Interviewer: The target is the bacterial ribonuclease P protein component: MKTIQSLKGRNLFKEVYQRGRKIEDTGIRVFILKSSRSKYVKPDNSPDTSNRSKNIRIGIALTKSFGKAYIRNKAKRRIRAIYSELSNELREGFCIIIRIDSDFKNLMHQEEKRIIRSLFERAGLLNGDAHTSIQ

The starting minibinder is: NRERKIREALSLFEDFLAIVYNWLEEEEEEAEKLSEEEREKLTEKLLSDFLDMFLDMLRRAFRILNQ

A model of the two together, with the target as the first chain:
Amino acid sequence: MKTIQSLKGRNLFKEVYQRGRKIEDTGIRVFILKSSRSKYVKPDNSPDTSNRSKNIRIGIALTKSFGKAYIRNKAKRRIRAIYSELSNELREGFCIIIRIDSDFKNLMHQEEKRIIRSLFERAGLLNGDAHTSIQ
Amino acid sequence: NRERKIREALSLFEDFLAIVYNWLEEEEEEAEKLSEEEREKLTEKLLSDFLDMFLDMLRRAFRILNQ
């Protein structure tokens, strides 16, 4: 099972935002930076296994319009649950920011999951080549 | 088209604000655990990062609106 780490640290967040590729849909944006291109993620041969470039890192950013802390934390937990279910499908070696605005609050859970998986697929973040993906 | 340029520039502002708001939320929770000296250092670093990202966002927006 692949472990997904939280994207932590302002430097890494800033780097992914400023240098990452952006893929978007209504109410959601994903910023993606290959970990090997980061100044703050250690090489795969590092003795520190918690910060290697092969690890998957995902951070969540909500716009202010999403609401107060309780609502925002509940939304973050929902999003974490969704990508945790996808962990075995995710490609290693990426730093990812998922940015969601208030339009995402009006979606049913199943729709939210479908949109997130679809966006990850469009971003090339899911494992396998085209033959495997059609299964 | 002028509408597309305005929407694109506003998109940059929205991204910037979402990132900064996330920082403020996380920093507020962690700041409760820090000494006053540690909080002051954290605030200085946060301000520096904010200004760098803000200026970068402004430069990008200006280029879009003046294309």
């Amino acid at each position: 099972m692949k472990t997904i780490q939280s994207l932590k640290g302002r430097n890494l967040f800033k780097e992914v935002y400023q240098r990452g590729r952006k893929i978007e849909d209504t109410g959601i944006r994903v910023f993606i930076l290959k970990s090997s291109r980061s100044k703050y993620v250690k090489p795969d041969n590092s003795p520190d296994t918690s910060n290697r470039s092969k690890n998957i890192r995902i951070g969540i950013a909500l716009t202010k319009s999403f609401g107060k802390a309780y609502i925002r934390n509940k939304a973050k937990r929902r999003i974490r649950a969704i990508y945790s279910e996808l962990s075995n499908e995710l490609r290693e070696g990426f730093c990812i920011i998922i940015r969601i605005d208030s339009d995402f609050k009006n979606l049913m859970h199943q729709e939210e999951k479908r949109i997130i998986r679809s966006l990850f697929e469009r971003a090339g973040l899911l494992n396998g080549d085209a033959h495997t993906s059609i299964q | 088209n002028r509408e597309r340029k305005i929407r694109e520039a506003l998109s940059l502002f929205e991204d910037f604000l979402a990132i900064v708001y996330n920082w403020l939320e996380e920093e507020e929770e962690e700041a409760e655990k820090l000494s006053e000296e540690e909080r002051e250092k954290l605030t200085e670093k946060l301000l520096s990062d904010f200004l760098d990202m803000f200026l970068d966002m402004l430069r990008r927006a200006f280029r879009i609106l003046n294309q």

Designer: Every structure and outcome here is a computational prediction, with no assay behind it.

Interviewer: What does Leu17Tyr + Asn22Val do to the binder?

Designer: It is predicted to be neutral, so the starting design remains the current lead. Both positions lie in the binder's first helix. Position 17 makes no stable contact either way. Val22 keeps Asn22's contact with target Ala61 and exchanges a hydrogen bond to Lys76 for nonpolar packing against Phe13, possibly an even trade.

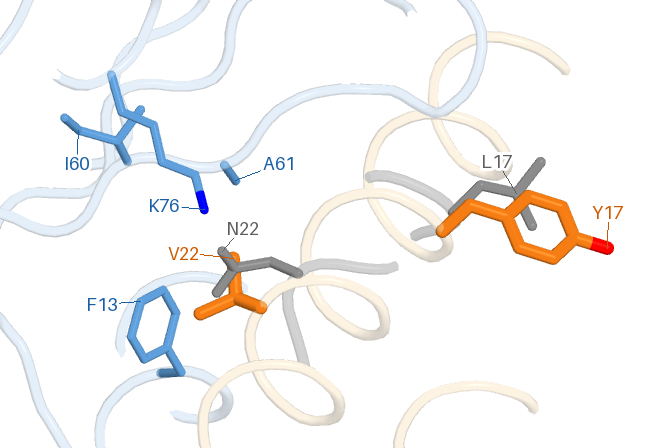
Asn22Val and Leu17Tyr with target Phe13, Ile60, Ala61 and Lys76; old side chains are gray, new ones orange and target residues blue. Here and below, any dashes link polar atoms that lie close in one sampled model; some don't hold up in repeat predictions, and the text doesn't count them.

Interviewer: How about Ser11Ala + Ala18Met + Lys45Leu + Met53His?

Designer: That ranks far worse, with no reliable placement on the target. Alanine lacks the hydroxyl Ser11 can offer target Arg29. Methionine may crowd the spot where Ala18 meets target Thr63 and Arg99. In the second helix, histidine replaces a methionine resting on target Lys14 and Tyr17, while Lys45 only grazes Arg10. No single change can be blamed.

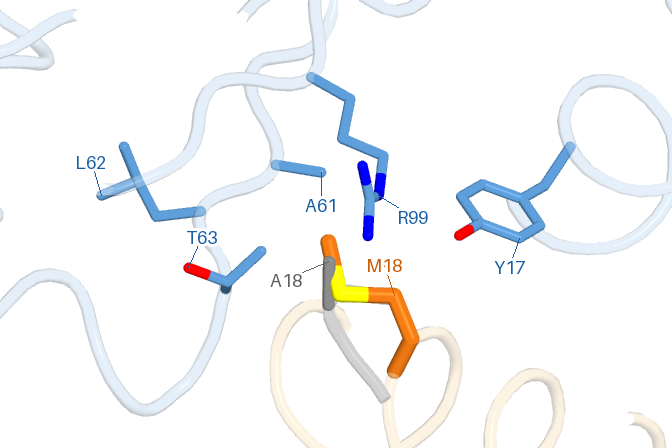
Ala18Met with target Tyr17, Ala61, Leu62, Thr63 and Arg99.

Interviewer: And Leu10Ile + Tyr21Glu?

Designer: The ranking is essentially unchanged, and neither is kept. Position 10 has no steady partner. Tyr21 lies against target Lys64 and Arg72, whereas glutamate forms a salt bridge with Arg72. Meanwhile, binder Glu14 loses its bridge to target Arg99, so gains and losses may cancel.

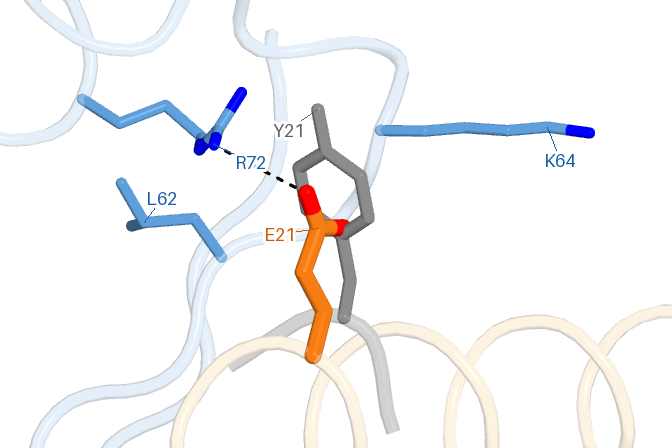
Tyr21Glu with target Leu62, Lys64 and Arg72.

Interviewer: What happens with Asp15Asn alone?

Designer: The calculation strongly disfavors it, and no longer settles on a binding pose. Asp15, in the first helix, forms salt bridges with target Lys22, Arg29 and Arg99 and touches Tyr17 and Phe31. Asparagine is almost the same size but uncharged, which suggests that this basic patch needs a negative partner.

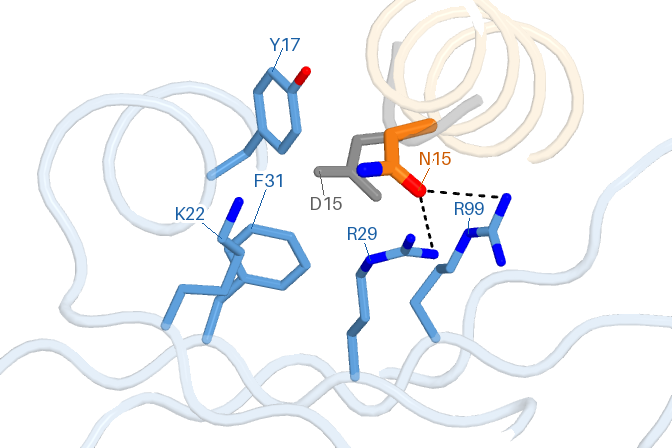
Asp15Asn with target Tyr17, Lys22, Arg29, Phe31 and Arg99.

Interviewer: Where does Asn22Val + Glu27Tyr + Met53Phe land?

Designer: It ranks better and becomes the current lead. Val22 again packs against target Phe13 and Ala61. Phe53 keeps methionine's partners, target Lys14 and Tyr17, and its flat ring may cover them better. Tyr27 gives up a salt bridge to target Arg10 without finding a replacement.

Elsewhere, binder Leu12 gains a backbone hydrogen bond with target Tyr17, and Asp56 a hydrogen bond to Gln18. Binder Asp15 loses target Lys22 and Phe31, and Asp49 loses its bridge to Lys14. The credit belongs to the combination.

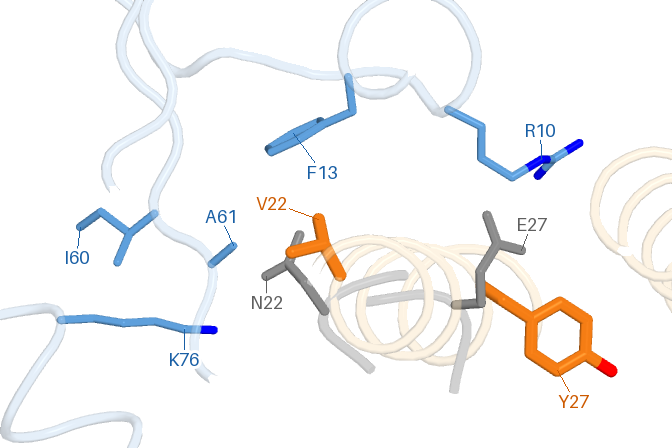
Asn22Val and Glu27Tyr with target Arg10, Phe13, Ile60, Ala61 and Lys76.

Interviewer: On that background, what about Leu17Tyr + Asp56Glu?

Designer: The pair is predicted to be beneficial, and both carry forward. Their own contacts don't explain it: binder Tyr17 has no stable partner, and Glu56 only brushes the target Gln18 that aspartate hydrogen-bonds to. A small repositioning may matter more. Binder Asp15 now hydrogen-bonds to target Tyr17, Met57 packs against that ring, and Ala18 reaches target Ala61. In exchange, binder Leu12 loses its hydrogen bond and Glu14 its bridge to target Arg29.

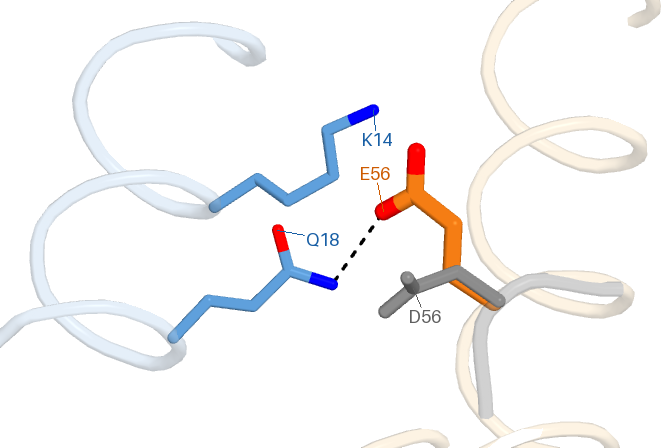
Asp56Glu with target Lys14 and Gln18.

Interviewer: How does Arg4Glu + Ser11Asp + Phe53Leu compare?

Designer: It ranks far worse than the current lead, though the contacts show no clear cause. Position 4 stays off the interface, Asp11 turns serine's hydrogen bond with target Arg29 into a salt bridge, and Leu53 still meets target Lys14 and Tyr17. Leucine may fill that space less well, or the added acids may repel the binder's own. A new salt bridge evidently guarantees nothing.

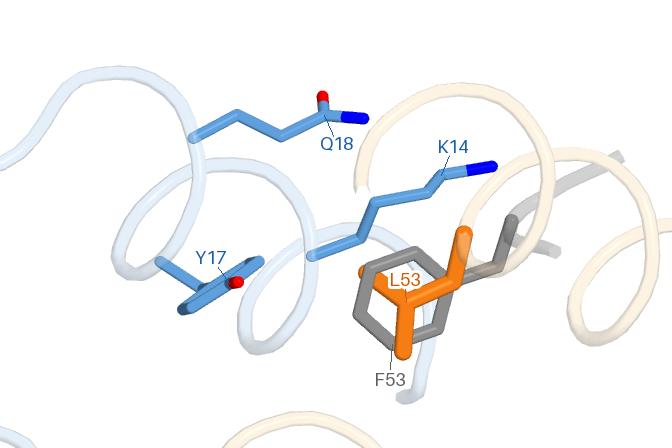
Phe53Leu with target Lys14, Tyr17 and Gln18.

Interviewer: What about Tyr21Thr by itself?

Designer: The calculation is indifferent, so Tyr21 stays. Its ring rests on target Lys64, while the shorter threonine just skims Arg72. Binder Tyr17 picks up contacts with target Thr63 and Lys64, perhaps compensating. Along with the earlier glutamate, this suggests that position 21 is tolerant.

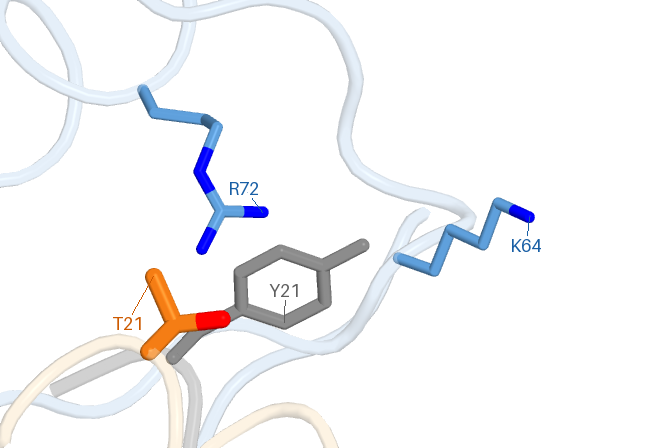
Tyr21Thr with target Lys64 and Arg72.

Interviewer: Take Asp15Asn + Glu26Asn + Phe53Gln + Arg60Gln.

Designer: That set is predicted to be strongly deleterious and yields no dependable pose. It removes the charge pairing Asp15 with target Arg29 and Arg99, and puts a polar amide where Phe53 covers target Lys14 and Tyr17. Glu26 and Arg60 have only marginal contacts to lose. Asp15Asn was very damaging alone, so it could be explanation enough.

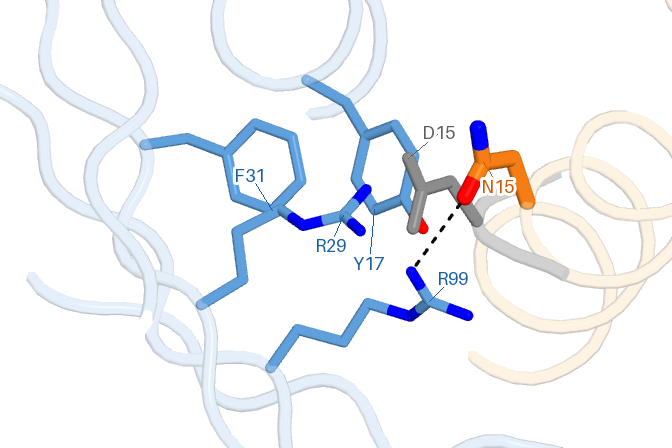
Asp15Asn with target Tyr17, Arg29, Phe31 and Arg99.

Interviewer: And Arg2Met + Glu25Asp + Lys45Glu?

Designer: This candidate ranks about level with the current lead, which stands. Glu25 bridges target Arg72 and Lys76, but the shorter aspartate reaches only Lys76. Glu45 removes a positive charge close to target Arg10, while making little contact itself. That relief may offset the lost bridge. Position 2 has no steady contact.

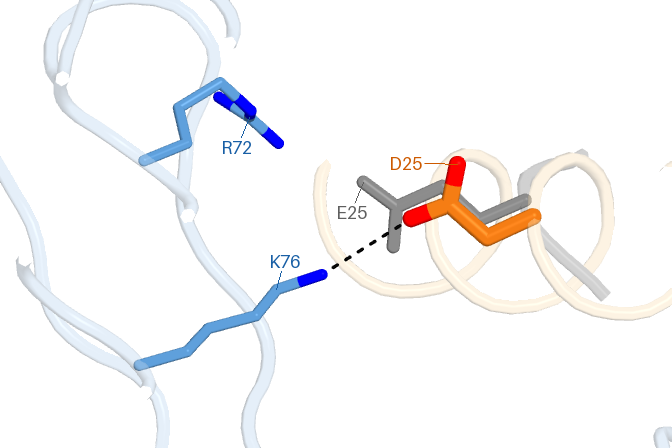
Glu25Asp with target Arg72 and Lys76.

Interviewer: What does Met57Gln do?

Designer: It is favored by the calculation and joins the current lead. Met57, in the second helix, packs against target Tyr17. Glutamine, of similar length, preserves that packing and adds a hydrogen bond, plausibly a good match for a residue with both a ring and a hydroxyl. The binder's own Tyr17 also settles against target Thr63 and Lys64. Here the gain traces to a single change.

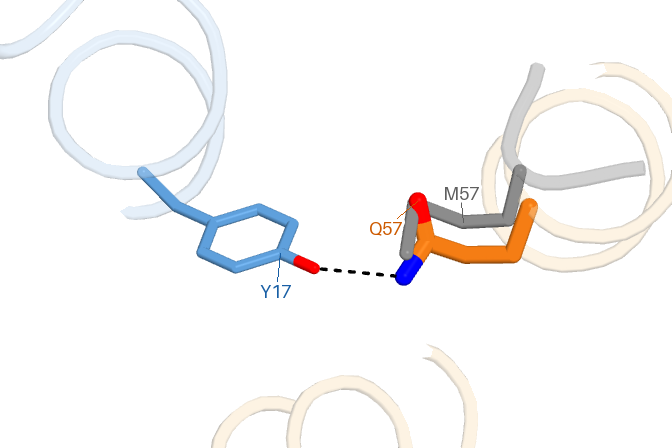
Met57Gln with target Tyr17.

Interviewer: How does Glu8Lys + Val20Thr + Ala31Lys + Glu32Lys fare?

Designer: It ranks better, and all four are kept. None of these first-helix positions steadily touches the target before or after, so contacts offer no explanation. The lysines might ease repulsion within a glutamate-rich helix, but that is conjecture.

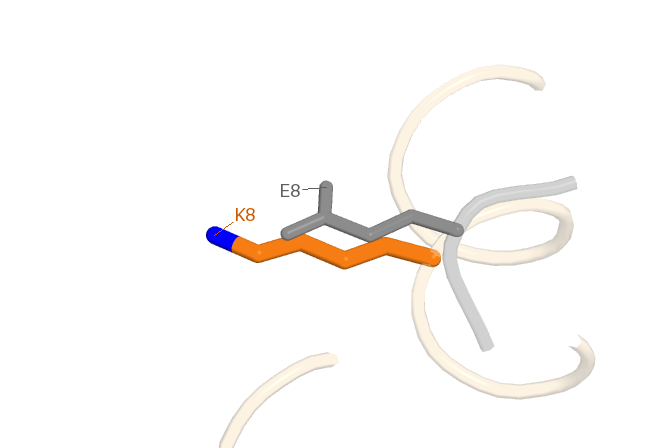
Glu8Lys, with no target residue near enough to be drawn.

Interviewer: What about Ile19Thr + Tyr21Phe + Leu46Pro + Glu56Gln?

Designer: The calculation disfavors it heavily and cannot place the binder with confidence. Threonine shrinks the nonpolar surface Ile19 presents to target Phe13 and Tyr17. Proline could distort the second helix where Leu46 meets target Arg10. Glutamine removes the charge of Glu56, which in the current lead bridges target Lys14 and hydrogen-bonds to Gln18. Tyr21Phe retains a ring beside target Arg72 and looks the mildest, though none is isolated.

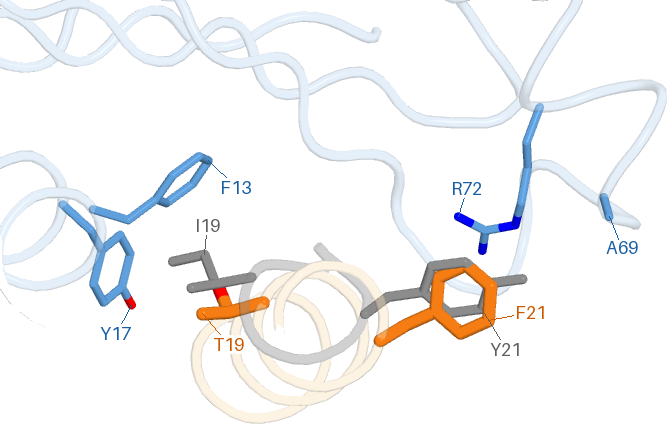
Ile19Thr and Tyr21Phe, overlaid on the earlier design's pose, with target Phe13, Tyr17, Ala69 and Arg72.

Interviewer: And Asp15Tyr + Trp23Asp + Asp49Gln?

Designer: Its ranking is far worse, without a trustworthy pose. Position 15 loses its charge beside target Arg29 and Arg99, and position 49 loses the charge that pairs with Arg10. Trp23 lies against target Arg10 and Lys14; aspartate complements their charge but cannot cover their long side chains as a broad ring can. Any of these could contribute.

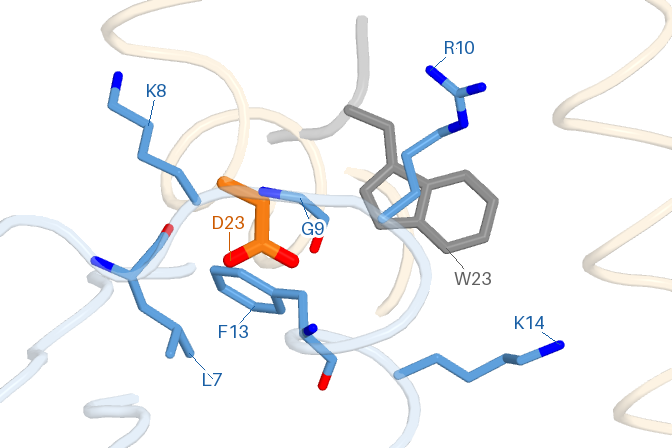
Trp23Asp, overlaid on the earlier design's pose, with target Leu7, Lys8, Gly9, Arg10, Phe13 and Lys14.

Interviewer: How about Leu12Val + Glu26Tyr?

Designer: A strongly deleterious effect is predicted. Glu26 only skirts the target loop from Leu7 to Gly9, whereas tyrosine hydrogen-bonds to the Leu7 backbone and packs against Leu7, Lys8 and Phe13. However, binder Trp23 loses target Lys14, so the new ring may disturb the existing fit. Position 12 hardly touches target Tyr17 either way, but valine suits helices less than leucine and may share the blame.

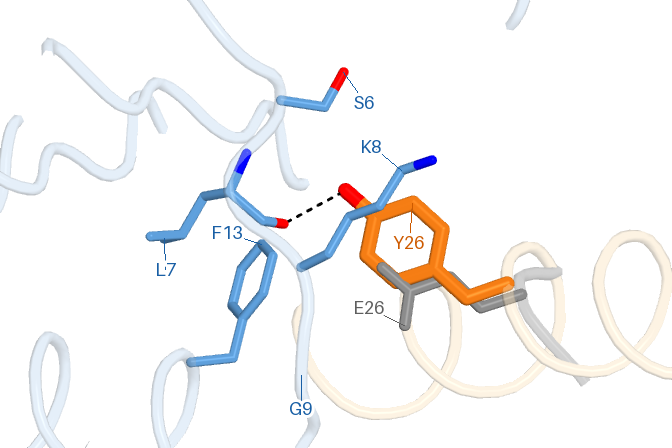
Glu26Tyr with target Ser6, Leu7, Lys8, Gly9 and Phe13.

Interviewer: What do Leu12Tyr + Arg60Trp give?

Designer: They rank worse, and neither is adopted. Arg60 lies against target Tyr17, and tryptophan finds no stable contact in its place. Tyr12 grazes that same target residue just as leucine does. The lost packing is a plausible cause, though the two changes cannot be separated.

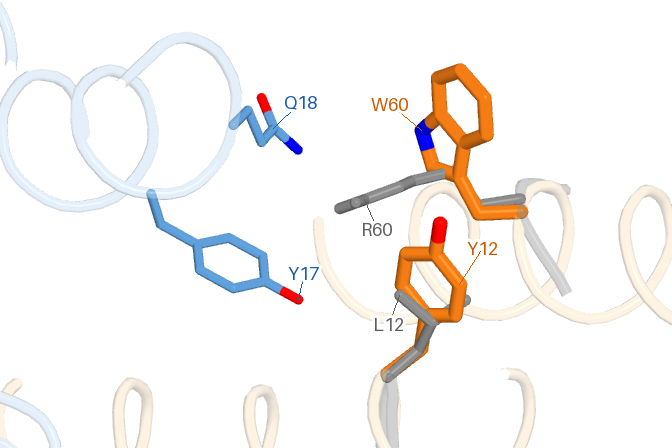
Arg60Trp and Leu12Tyr with target Tyr17 and Gln18.

Interviewer: Which design comes out on top?

Designer: The one combining Asn22Val + Glu27Tyr + Met53Phe, Leu17Tyr + Asp56Glu, Met57Gln, and Glu8Lys + Val20Thr + Ala31Lys + Glu32Lys. It ranks far better than the start, and its interface is predicted with confidence.

Its sequence is: NRERKIRKALSLFEDFYAITYVWLEEYEEEKKKLSEEEREKLTEKLLSDFLDFFLEQLRRAFRILNQ

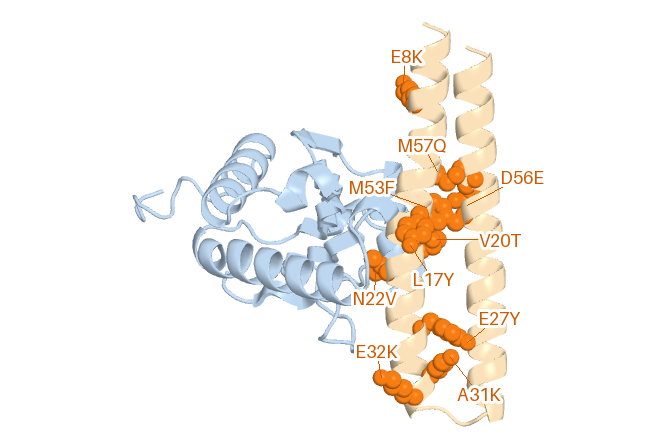
The final complex, with the target pale blue, the binder pale orange and side chains that differ from the start as orange spheres.

Interviewer: So what does this target want from a binder?

Designer: The predictions favor nonpolar packing surrounded by well-placed acids. The clearest requirement is aspartate at binder position 15, facing target Arg29 and Arg99. Binder Glu25, Asp49 and Glu56 pair with target Lys76, Arg10 and Lys14, respectively, though their individual worth is less certain.

For packing, the best-ranked design puts a small Ala18 against target residues 61 to 63, and branched Ile19 and Val22 against target Phe13. Binder Trp23 and Phe53 lay rings across target Lys14, with Trp23 and Leu46 also covering Arg10. Target Tyr17 is a hub, met by binder Asp15, Ile19, Phe53, Gln57 and Arg60, and glutamine is favored over methionine at 57, probably because it both packs and hydrogen-bonds. Binder Tyr17 rests on target Thr63 and Lys64, while position 21 accepts several kinds of side chain.

Above all, the predictions argue against neutralizing Asp15. From grouped changes, they more tentatively discourage bulk at 18, 26 or 60, smaller polar residues at 19 or 23, abandoning phenylalanine at 53, and proline in the second helix. Extra contacts alone do not ensure stronger predicted binding.